Refining a minibinder against an Actinomadura acyl-CoA thioesterase

The starting design was a 92-residue minibinder that lay with one strand and one helix against its target, an acyl-CoA thioesterase from Actinomadura.

Target sequence: MNLSTYKGANVPDEPLHRVTFRLSYGDCDPAGIVYYANYQRWMERTHTEWWFLQGLRFDELPSRLGVAVVTRASSAEYERTITLFDQIECRLYASRLGRTSFTMRADFIREDATRASTASLTLVCVDPSTPEKPVPVPEPMRRLLMDGGAEPGRC

Starting binder: MTKTFRAKPSDLFETLREALDQPDLEFIIILESEDPDESLSPADPSIRGLLYEAIVDAGIYGLQVNGRILKRSEFFYDPDEKAYYLKAVFAS

Predicted structure:
Amino acid sequence: MNLSTYKGANVPDEPLHRVTFRLSYGDCDPAGIVYYANYQRWMERTHTEWWFLQGLRFDELPSRLGVAVVTRASSAEYERTITLFDQIECRLYASRLGRTSFTMRADFIREDATRASTASLTLVCVDPSTPEKPVPVPEPMRRLLMDGGAEPGRC
Amino acid sequence: MTKTFRAKPSDLFETLREALDQPDLEFIIILESEDPDESLSPADPSIRGLLYEAIVDAGIYGLQVNGRILKRSEFFYDPDEKAYYLKAVFAS
Repeated sequence: MNLSTYKGANVPDEPLHRVTFRLSYGDCDPAGIVYYANYQRWMERTHTEWWFLQGLRFDELPSRLGVAVVTRASSAEYERTITLFDQIECRLYASRLGRTSFTMRADFIREDATRASTASLTLVCVDPSTPEKPVPVPEPMRRLLMDGGAEPGRC
Repeated sequence: MTKTFRAKPSDLFETLREALDQPDLEFIIILESEDPDESLSPADPSIRGLLYEAIVDAGIYGLQVNGRILKRSEFFYDPDEKAYYLKAVFAS
């Protein structure tokens, strides 16, 4: 079985973005073990940074593209513990692109190349004045999700 | 069996502790609006923040009270119910 060939046909296989974090005291409980919510926080920071680097501030989407983005679903699997001063790389992928929604996935990779966690985030484009009303993903966002945006290290 | 609890923002953490005291290795909390005439907004960042804090508390409290390691957490907004669902799954 080759799961890599099942990825959404219109999204890239390679990471959209990579960010490395070094765990510090604020990331860990008193025993030095990572707080699990950090994965969701790191995911949120990584994907919004990717959009920002592509020229799309999420706080400006209503004024520029006529949409707001809301979180439909957020999940994480906790596979291996990480601890104080460990380095973790968040690798962000687009995993699904629908008409009004898209899903991003992140793998959190330890220095030894094993995966500590995987996280998933499904976002819905909505009418800014009526957030219960889904609207199509705007073409500029759709294109970035399909093409992967600008190459890392070059703006 | 997955047991389901209902909570409002003001008693979410109390409900979470009740759920964590059950012997089941997974549960769902349905988070609803304080006002029966209103519904939670999917755009409200304070509700997302609350759900993330609940996940932190579930991981810490689950281990301290029941010796259980949090293996999966999930929340989602159901547009038909206009409520959030928080799910937690533990390993013994």

All structures were predicted, and each effect came from comparing computed interfaces, not from measurement. Residues below belong to the binder unless assigned to the target.

The binder's third strand paired with a target strand, the backbones of Lys71, Ser73, Phe75 and Tyr77 hydrogen-bonding to target Tyr78, Ala76, Ser74 and Arg72, respectively. Leu70 sat against target Tyr36 and Tyr78. From the second helix, Arg48, Tyr52, Val56 and Ile60 met target Thr71, Gln40, Ala37 and Tyr35, while Pro42, in a loop, rested on target Val70 and Pro131. This was the initial working design, and a step replaced it only by improving on it.

The first step, p.Arg72Glu/p.Tyr77Glu, appeared highly detrimental to predicted binding. Arg72 had formed a salt bridge with target Glu77, which the new glutamate hardly reached, plausibly because like charges repel. Position 77 kept its backbone bond, although Pro79 lost contact with target Arg72.

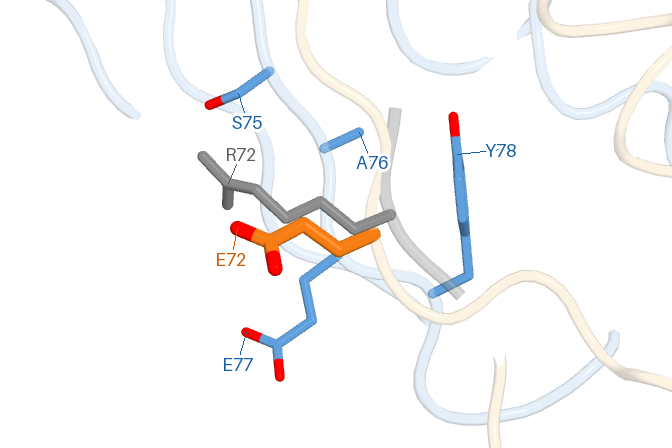
The p.Arg72Glu change, with the old side chain in gray, the new in orange and target Ser75 to Tyr78 in blue. In every panel, a dashed line is a polar contact in that particular model; the text goes by what most predictions agree on, which may be fewer bonds.

The modelled complex with p.Glu74Lys/p.Phe76Tyr was likely looser than with the working design. The new side chains still lay on target Ser75 and Ala73, and Arg48 came away from target Thr71. These small differences offered no clear explanation.

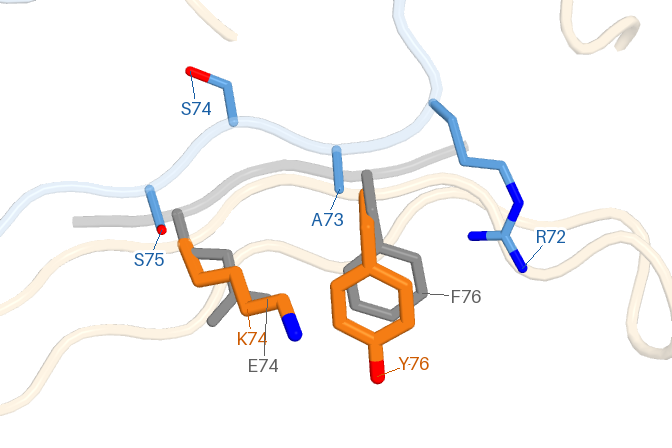
The p.Glu74Lys/p.Phe76Tyr changes beside target Arg72 to Ser75.

With p.Pro45Glu/p.Phe76Ile, interaction with the target was predicted to be favoured. Ile76 kept the phenylalanine's contact with target Ala73 and also reached target Met1 and Leu3. Position 45, in the helix, made no lasting contact either way. Isoleucine suits strands and glutamate suits helices, so either might have helped. Both were carried forward.

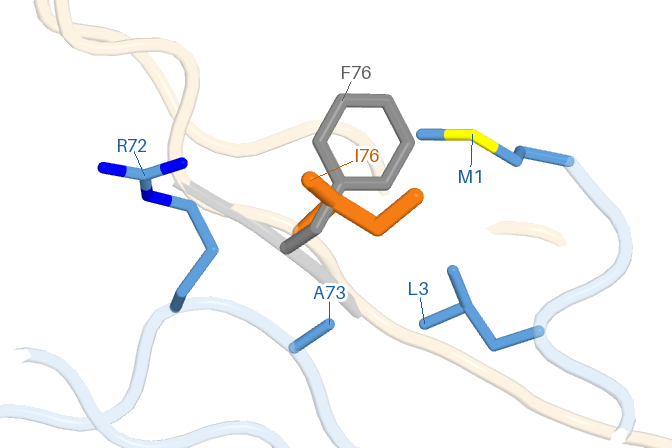
The p.Phe76Ile change with target Met1, Leu3, Arg72 and Ala73.

Computed binding strength for p.Ile60Gln/p.Lys71Thr seemed about level with the working design, which stayed in place. Glutamine took over the contact with target Tyr35, and threonine preserved the main-chain pairing with target Tyr78, a bond that needs no particular side chain.

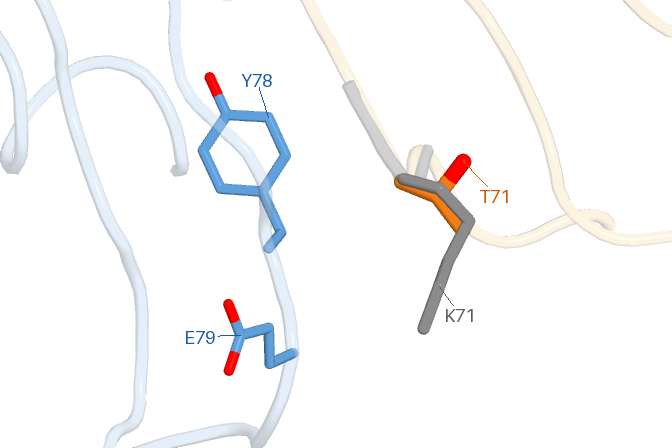
The p.Lys71Thr change beside target Tyr78 and Glu79.

Once p.Arg48Phe/p.Glu74His was introduced, the design became a much weaker binder in the prediction. Arg48 had rested on target Thr71 and Glu74 on target Ser75. The variant could not be placed reliably, leaving no new contacts to interpret.

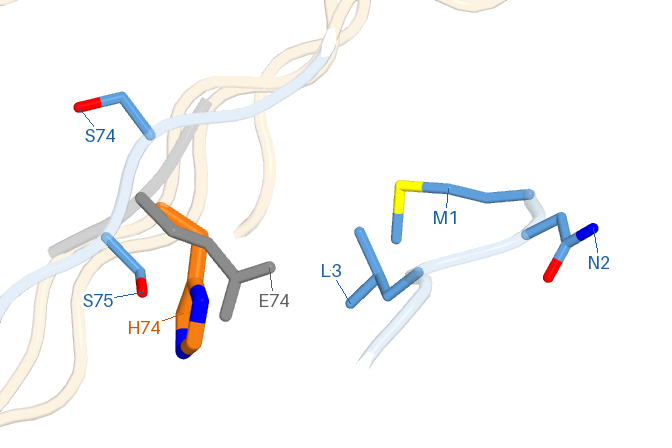
The p.Glu74His change with target Met1 to Leu3, Ser74 and Ser75.

The step p.Val56Asp/p.Arg68Lys/p.Arg72Lys appeared beneficial to modelled binding. In the working design, Val56 had simply leaned on target Tyr35. Aspartate kept that contact, touched target Ala37, hydrogen-bonded to the backbone of target Tyr36 and Ala37, and formed a salt bridge with target Arg41. A target helix begins here, and its exposed amides and nearby arginine probably made a good site for a carboxylate. Position 68 stayed clear of the target, while Lys72 touched target Glu77 without the former salt bridge. All three changes were kept.

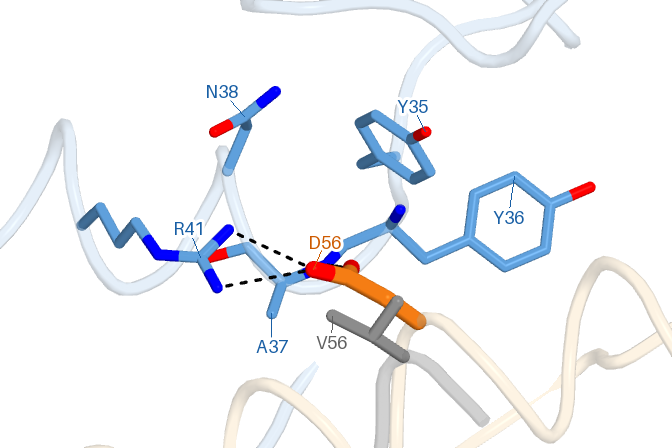
The p.Val56Asp change among target Tyr35 to Asn38 and Arg41.

The predicted complex bearing p.Asp56Val/p.Pro79Asp was likely looser than the working one. Asp79 turned a packing contact with target Arg72 into a salt bridge, but this apparently could not make up for the hydrogen bonds and salt bridge surrendered at position 56.

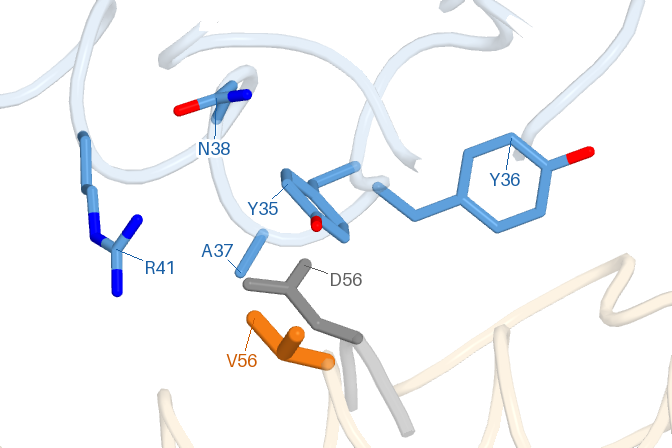
The p.Asp56Val change facing target Tyr35 to Asn38 and Arg41.

Under p.Arg48Lys/p.Leu70Tyr, interaction was expected to be strongly disfavoured. Arg48 had only grazed the target, whereas Leu70 had nestled against target Tyr36 and Tyr78. A bulkier, more polar side chain may have fitted poorly there, but no trustworthy arrangement emerged to confirm it.

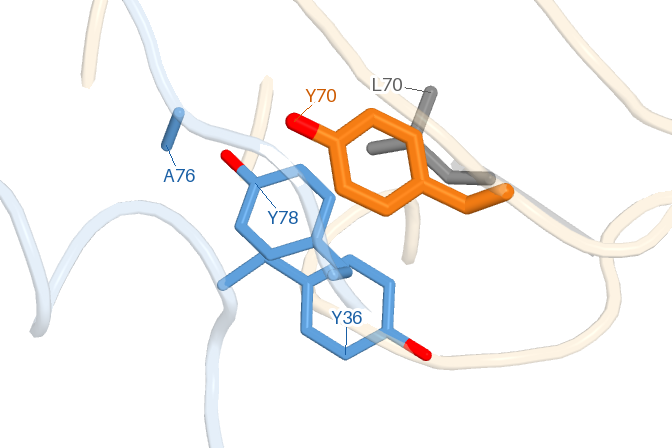
The p.Leu70Tyr change, laid onto the earlier design's pose, with target Tyr36, Ala76 and Tyr78.

Predicted affinity for p.Ser46Asp/p.Ile60Lys seemed higher than for the working design. Ile60 had touched target Asp29 and Tyr35, while lysine only brushed target Pro30. Position 46 still had no consistent contact, and elsewhere Ser73 gained a hydrogen bond to target Gln40. The contacts at the changed positions did not explain the gain. The pair joined the working design.

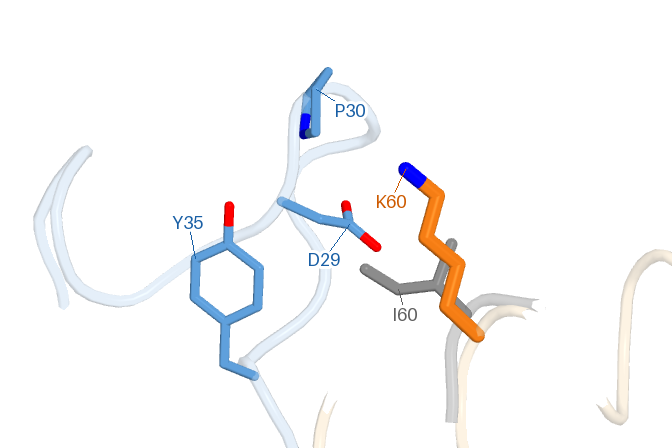
The p.Ile60Lys change near target Asp29, Pro30 and Tyr35.

With p.Arg48Leu/p.Phe75Ser/p.Ile76Glu in place, the design became a weaker binder in the model. Ser75 kept its backbone pairing with target Ser74 and traded the ring's packing for a hydrogen bond. Glu76 settled on target Ala73, which Ile76 by now scarcely reached, and position 48 remained marginal. Lys72 gained a salt bridge to target Glu77, but Ser73 lost its bond to target Gln40. No single cause stood out.

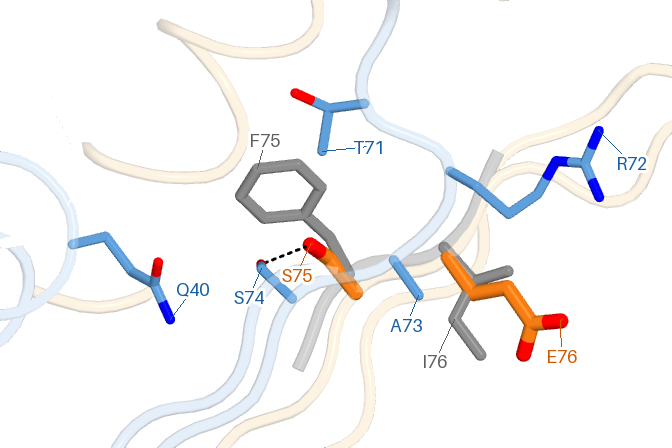
The p.Phe75Ser/p.Ile76Glu changes with target Gln40 and Thr71 to Ser74.

The pair p.Asp57His/p.Ile76Glu appeared inconsequential for computed binding and was not retained. Neither residue at position 57 engaged the target, and Glu76 again lay on target Ala73. Glutamate thus seemed tolerable, suggesting that the preceding loss involved position 48 or 75.

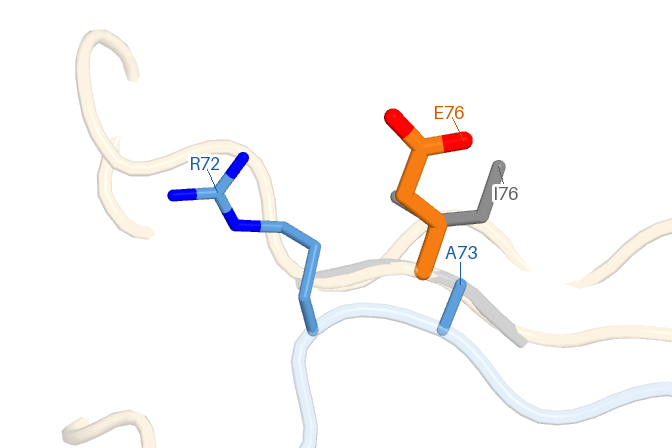
The p.Ile76Glu change beside target Arg72 and Ala73.

The modelled complex with p.Lys71Ile/p.Phe75Ala/p.Ile76Ser was likely about as tight as with the working design, which stood. The backbone pairing survived without the phenyl ring, and Ser76 touched target Ala73. Pro42 left target Val70, while Arg48 and Tyr52 gained hydrogen bonds to target Thr71 and Ser74, perhaps compensating. The ring was apparently dispensable in this setting.

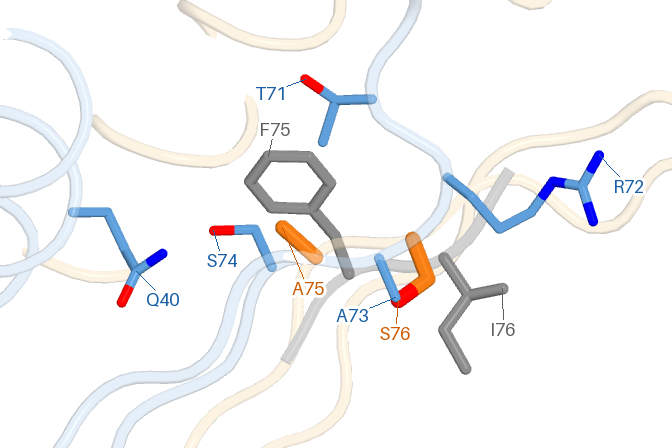
The p.Phe75Ala/p.Ile76Ser changes with target Gln40 and Thr71 to Ser74.

Under p.Asp56Gly/p.Lys71Ile/p.Ser73Asp, interaction was predicted to be heavily disfavoured. Glycine lost the aspartate's polar network, Tyr52 came off target Ala37 and Arg41, and Ile55 came off target Tyr36. The strand stayed paired, although Asp73 lacked the serine's bond to target Gln40. A loosened helix probably contributed to the loss.

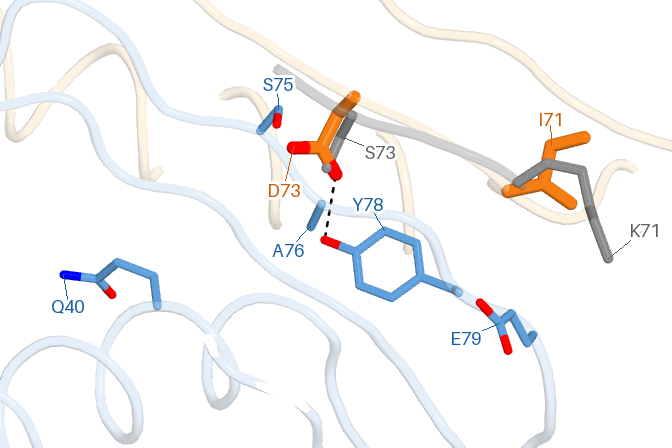
The p.Lys71Ile/p.Ser73Asp changes near target Gln40, Ala76 and Tyr78.

Computed affinity for p.Ala43Val/p.Asp56Leu seemed far lower than for the working design. Val43 added packing against target Val70 and Pro131, but Leu56 kept only the contact with target Tyr35, and Tyr52 and Ile55 again lost packing. Leucine resembles aspartate in shape, so the missing charge and hydrogen bonds were a plausible cause.

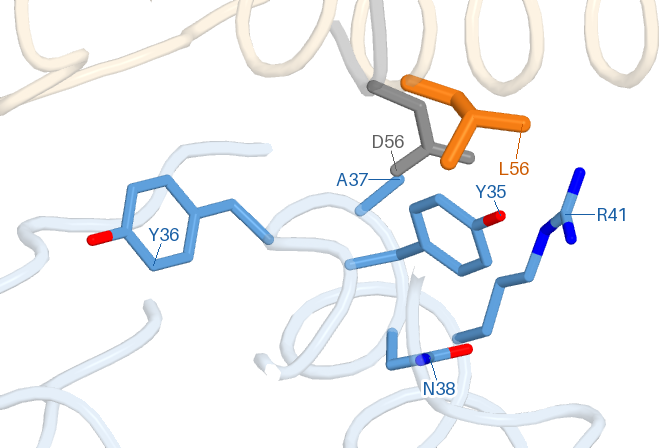
The p.Asp56Leu change among target Tyr35 to Asn38 and Arg41.

Once p.Asp56Val/p.Lys71Ile was introduced, the binder's predicted hold became weaker. Ile71 maintained the pairing with target Tyr78, but Val56 touched only target Tyr35, and Tyr52, Ile55 and Ser73 all lost contacts. Since Ile71 had been tolerated in an earlier combination, losing the aspartate was the likelier cause.

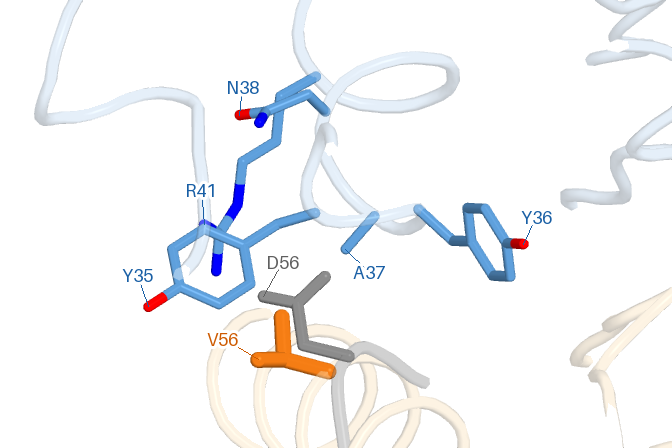
The p.Asp56Val change beside target Tyr35, Tyr36, Ala37 and Arg41.

The step p.Glu53Gln/p.Asp56Val appeared detrimental to modelled binding. Glu53 had merely skimmed target Arg41, and glutamine made no persistent contact. Valine again gave up the polar bonds, and Tyr52 and Ile55 lost packing on the target helix, which a new bond from Tyr52 to target Ser74 apparently did not offset.

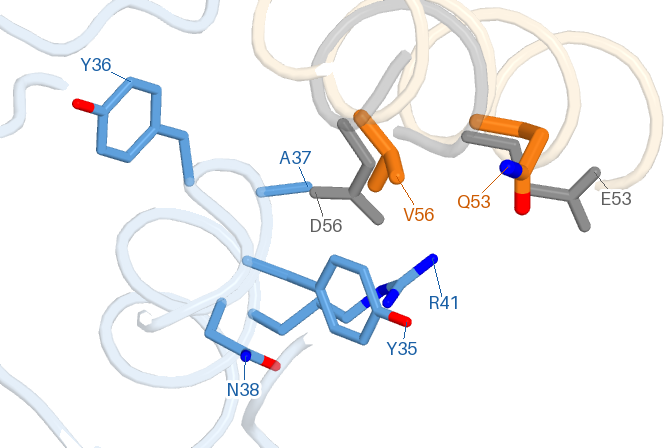
The p.Glu53Gln/p.Asp56Val changes with target Tyr35 to Asn38 and Arg41.

The predicted complex with p.Gly59Lys/p.Leu70Arg was likely far looser than with the working design. Gly59 had lain just within reach of target Tyr36, and Leu70 against target Tyr36 and Tyr78. Long, charged side chains may have crowded this aromatic patch, though the binder's position was too uncertain to tell.

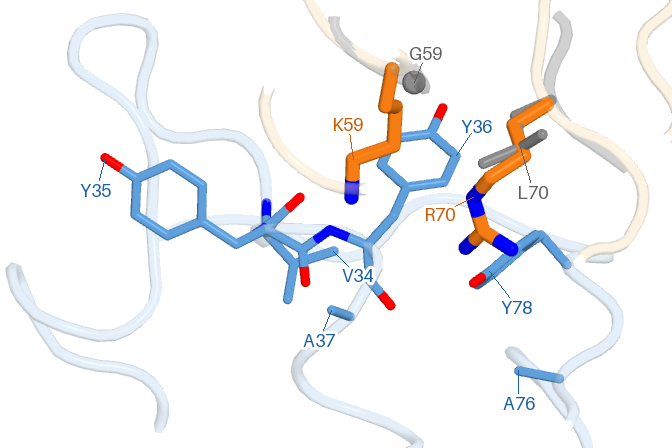
The p.Gly59Lys/p.Leu70Arg changes, laid onto the earlier design's pose, with target Val34 to Ala37, Ala76 and Tyr78.

The best design was therefore the one reached at the ninth step, carrying p.Pro45Glu/p.Ser46Asp/p.Val56Asp/p.Ile60Lys/p.Arg68Lys/p.Arg72Lys/p.Phe76Ile. Its interface was modelled with confidence, and its predicted binding was far better than at the start.

Final binder: MTKTFRAKPSDLFETLREALDQPDLEFIIILESEDPDESLSPADEDIRGLLYEAIDDAGKYGLQVNGKILKKSEFIYDPDEKAYYLKAVFAS

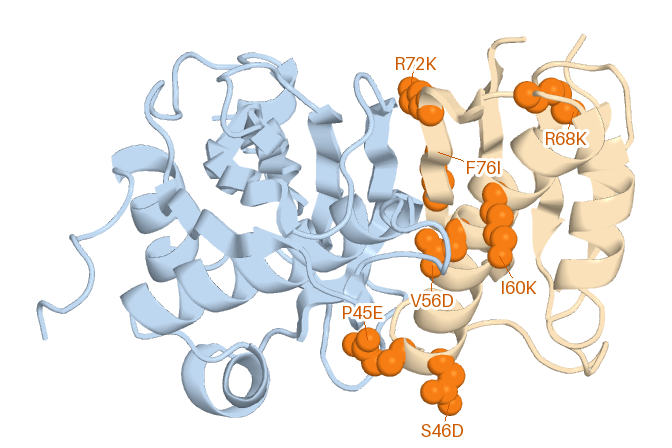
The whole final complex, with the target in pale blue, the binder in pale orange and side chains that differ from the start as orange spheres.

Overall, the predictions favoured a binder that paired a strand with target Arg72 to Tyr78 and set a carboxylate against the start of the neighbouring target helix. Asp56 had the strongest support, bonding to the backbone of target Tyr36 and Ala37 and to target Arg41, with aromatic Tyr52 and hydrophobic Ile55 packed alongside. Every variant that replaced it with valine, leucine or glycine fared worse, although no change was tested alone.

Along the strand, the predictions favoured a leucine-sized hydrophobic residue at 70 against target Tyr36 and Tyr78, a small hydroxyl side chain at 73 for target Gln40 and Tyr78, and a basic residue at 72 opposite target Glu77. Positions 71, 75 and 76 accepted varied side chains while the backbone pairing held. The choices to avoid were removing Asp56, putting an acid at 72, and placing bulky polar or charged residues at 70. Replacing Arg48 or Glu74 also warranted caution, since every combination that did so lowered predicted binding, for reasons the contacts left unclear.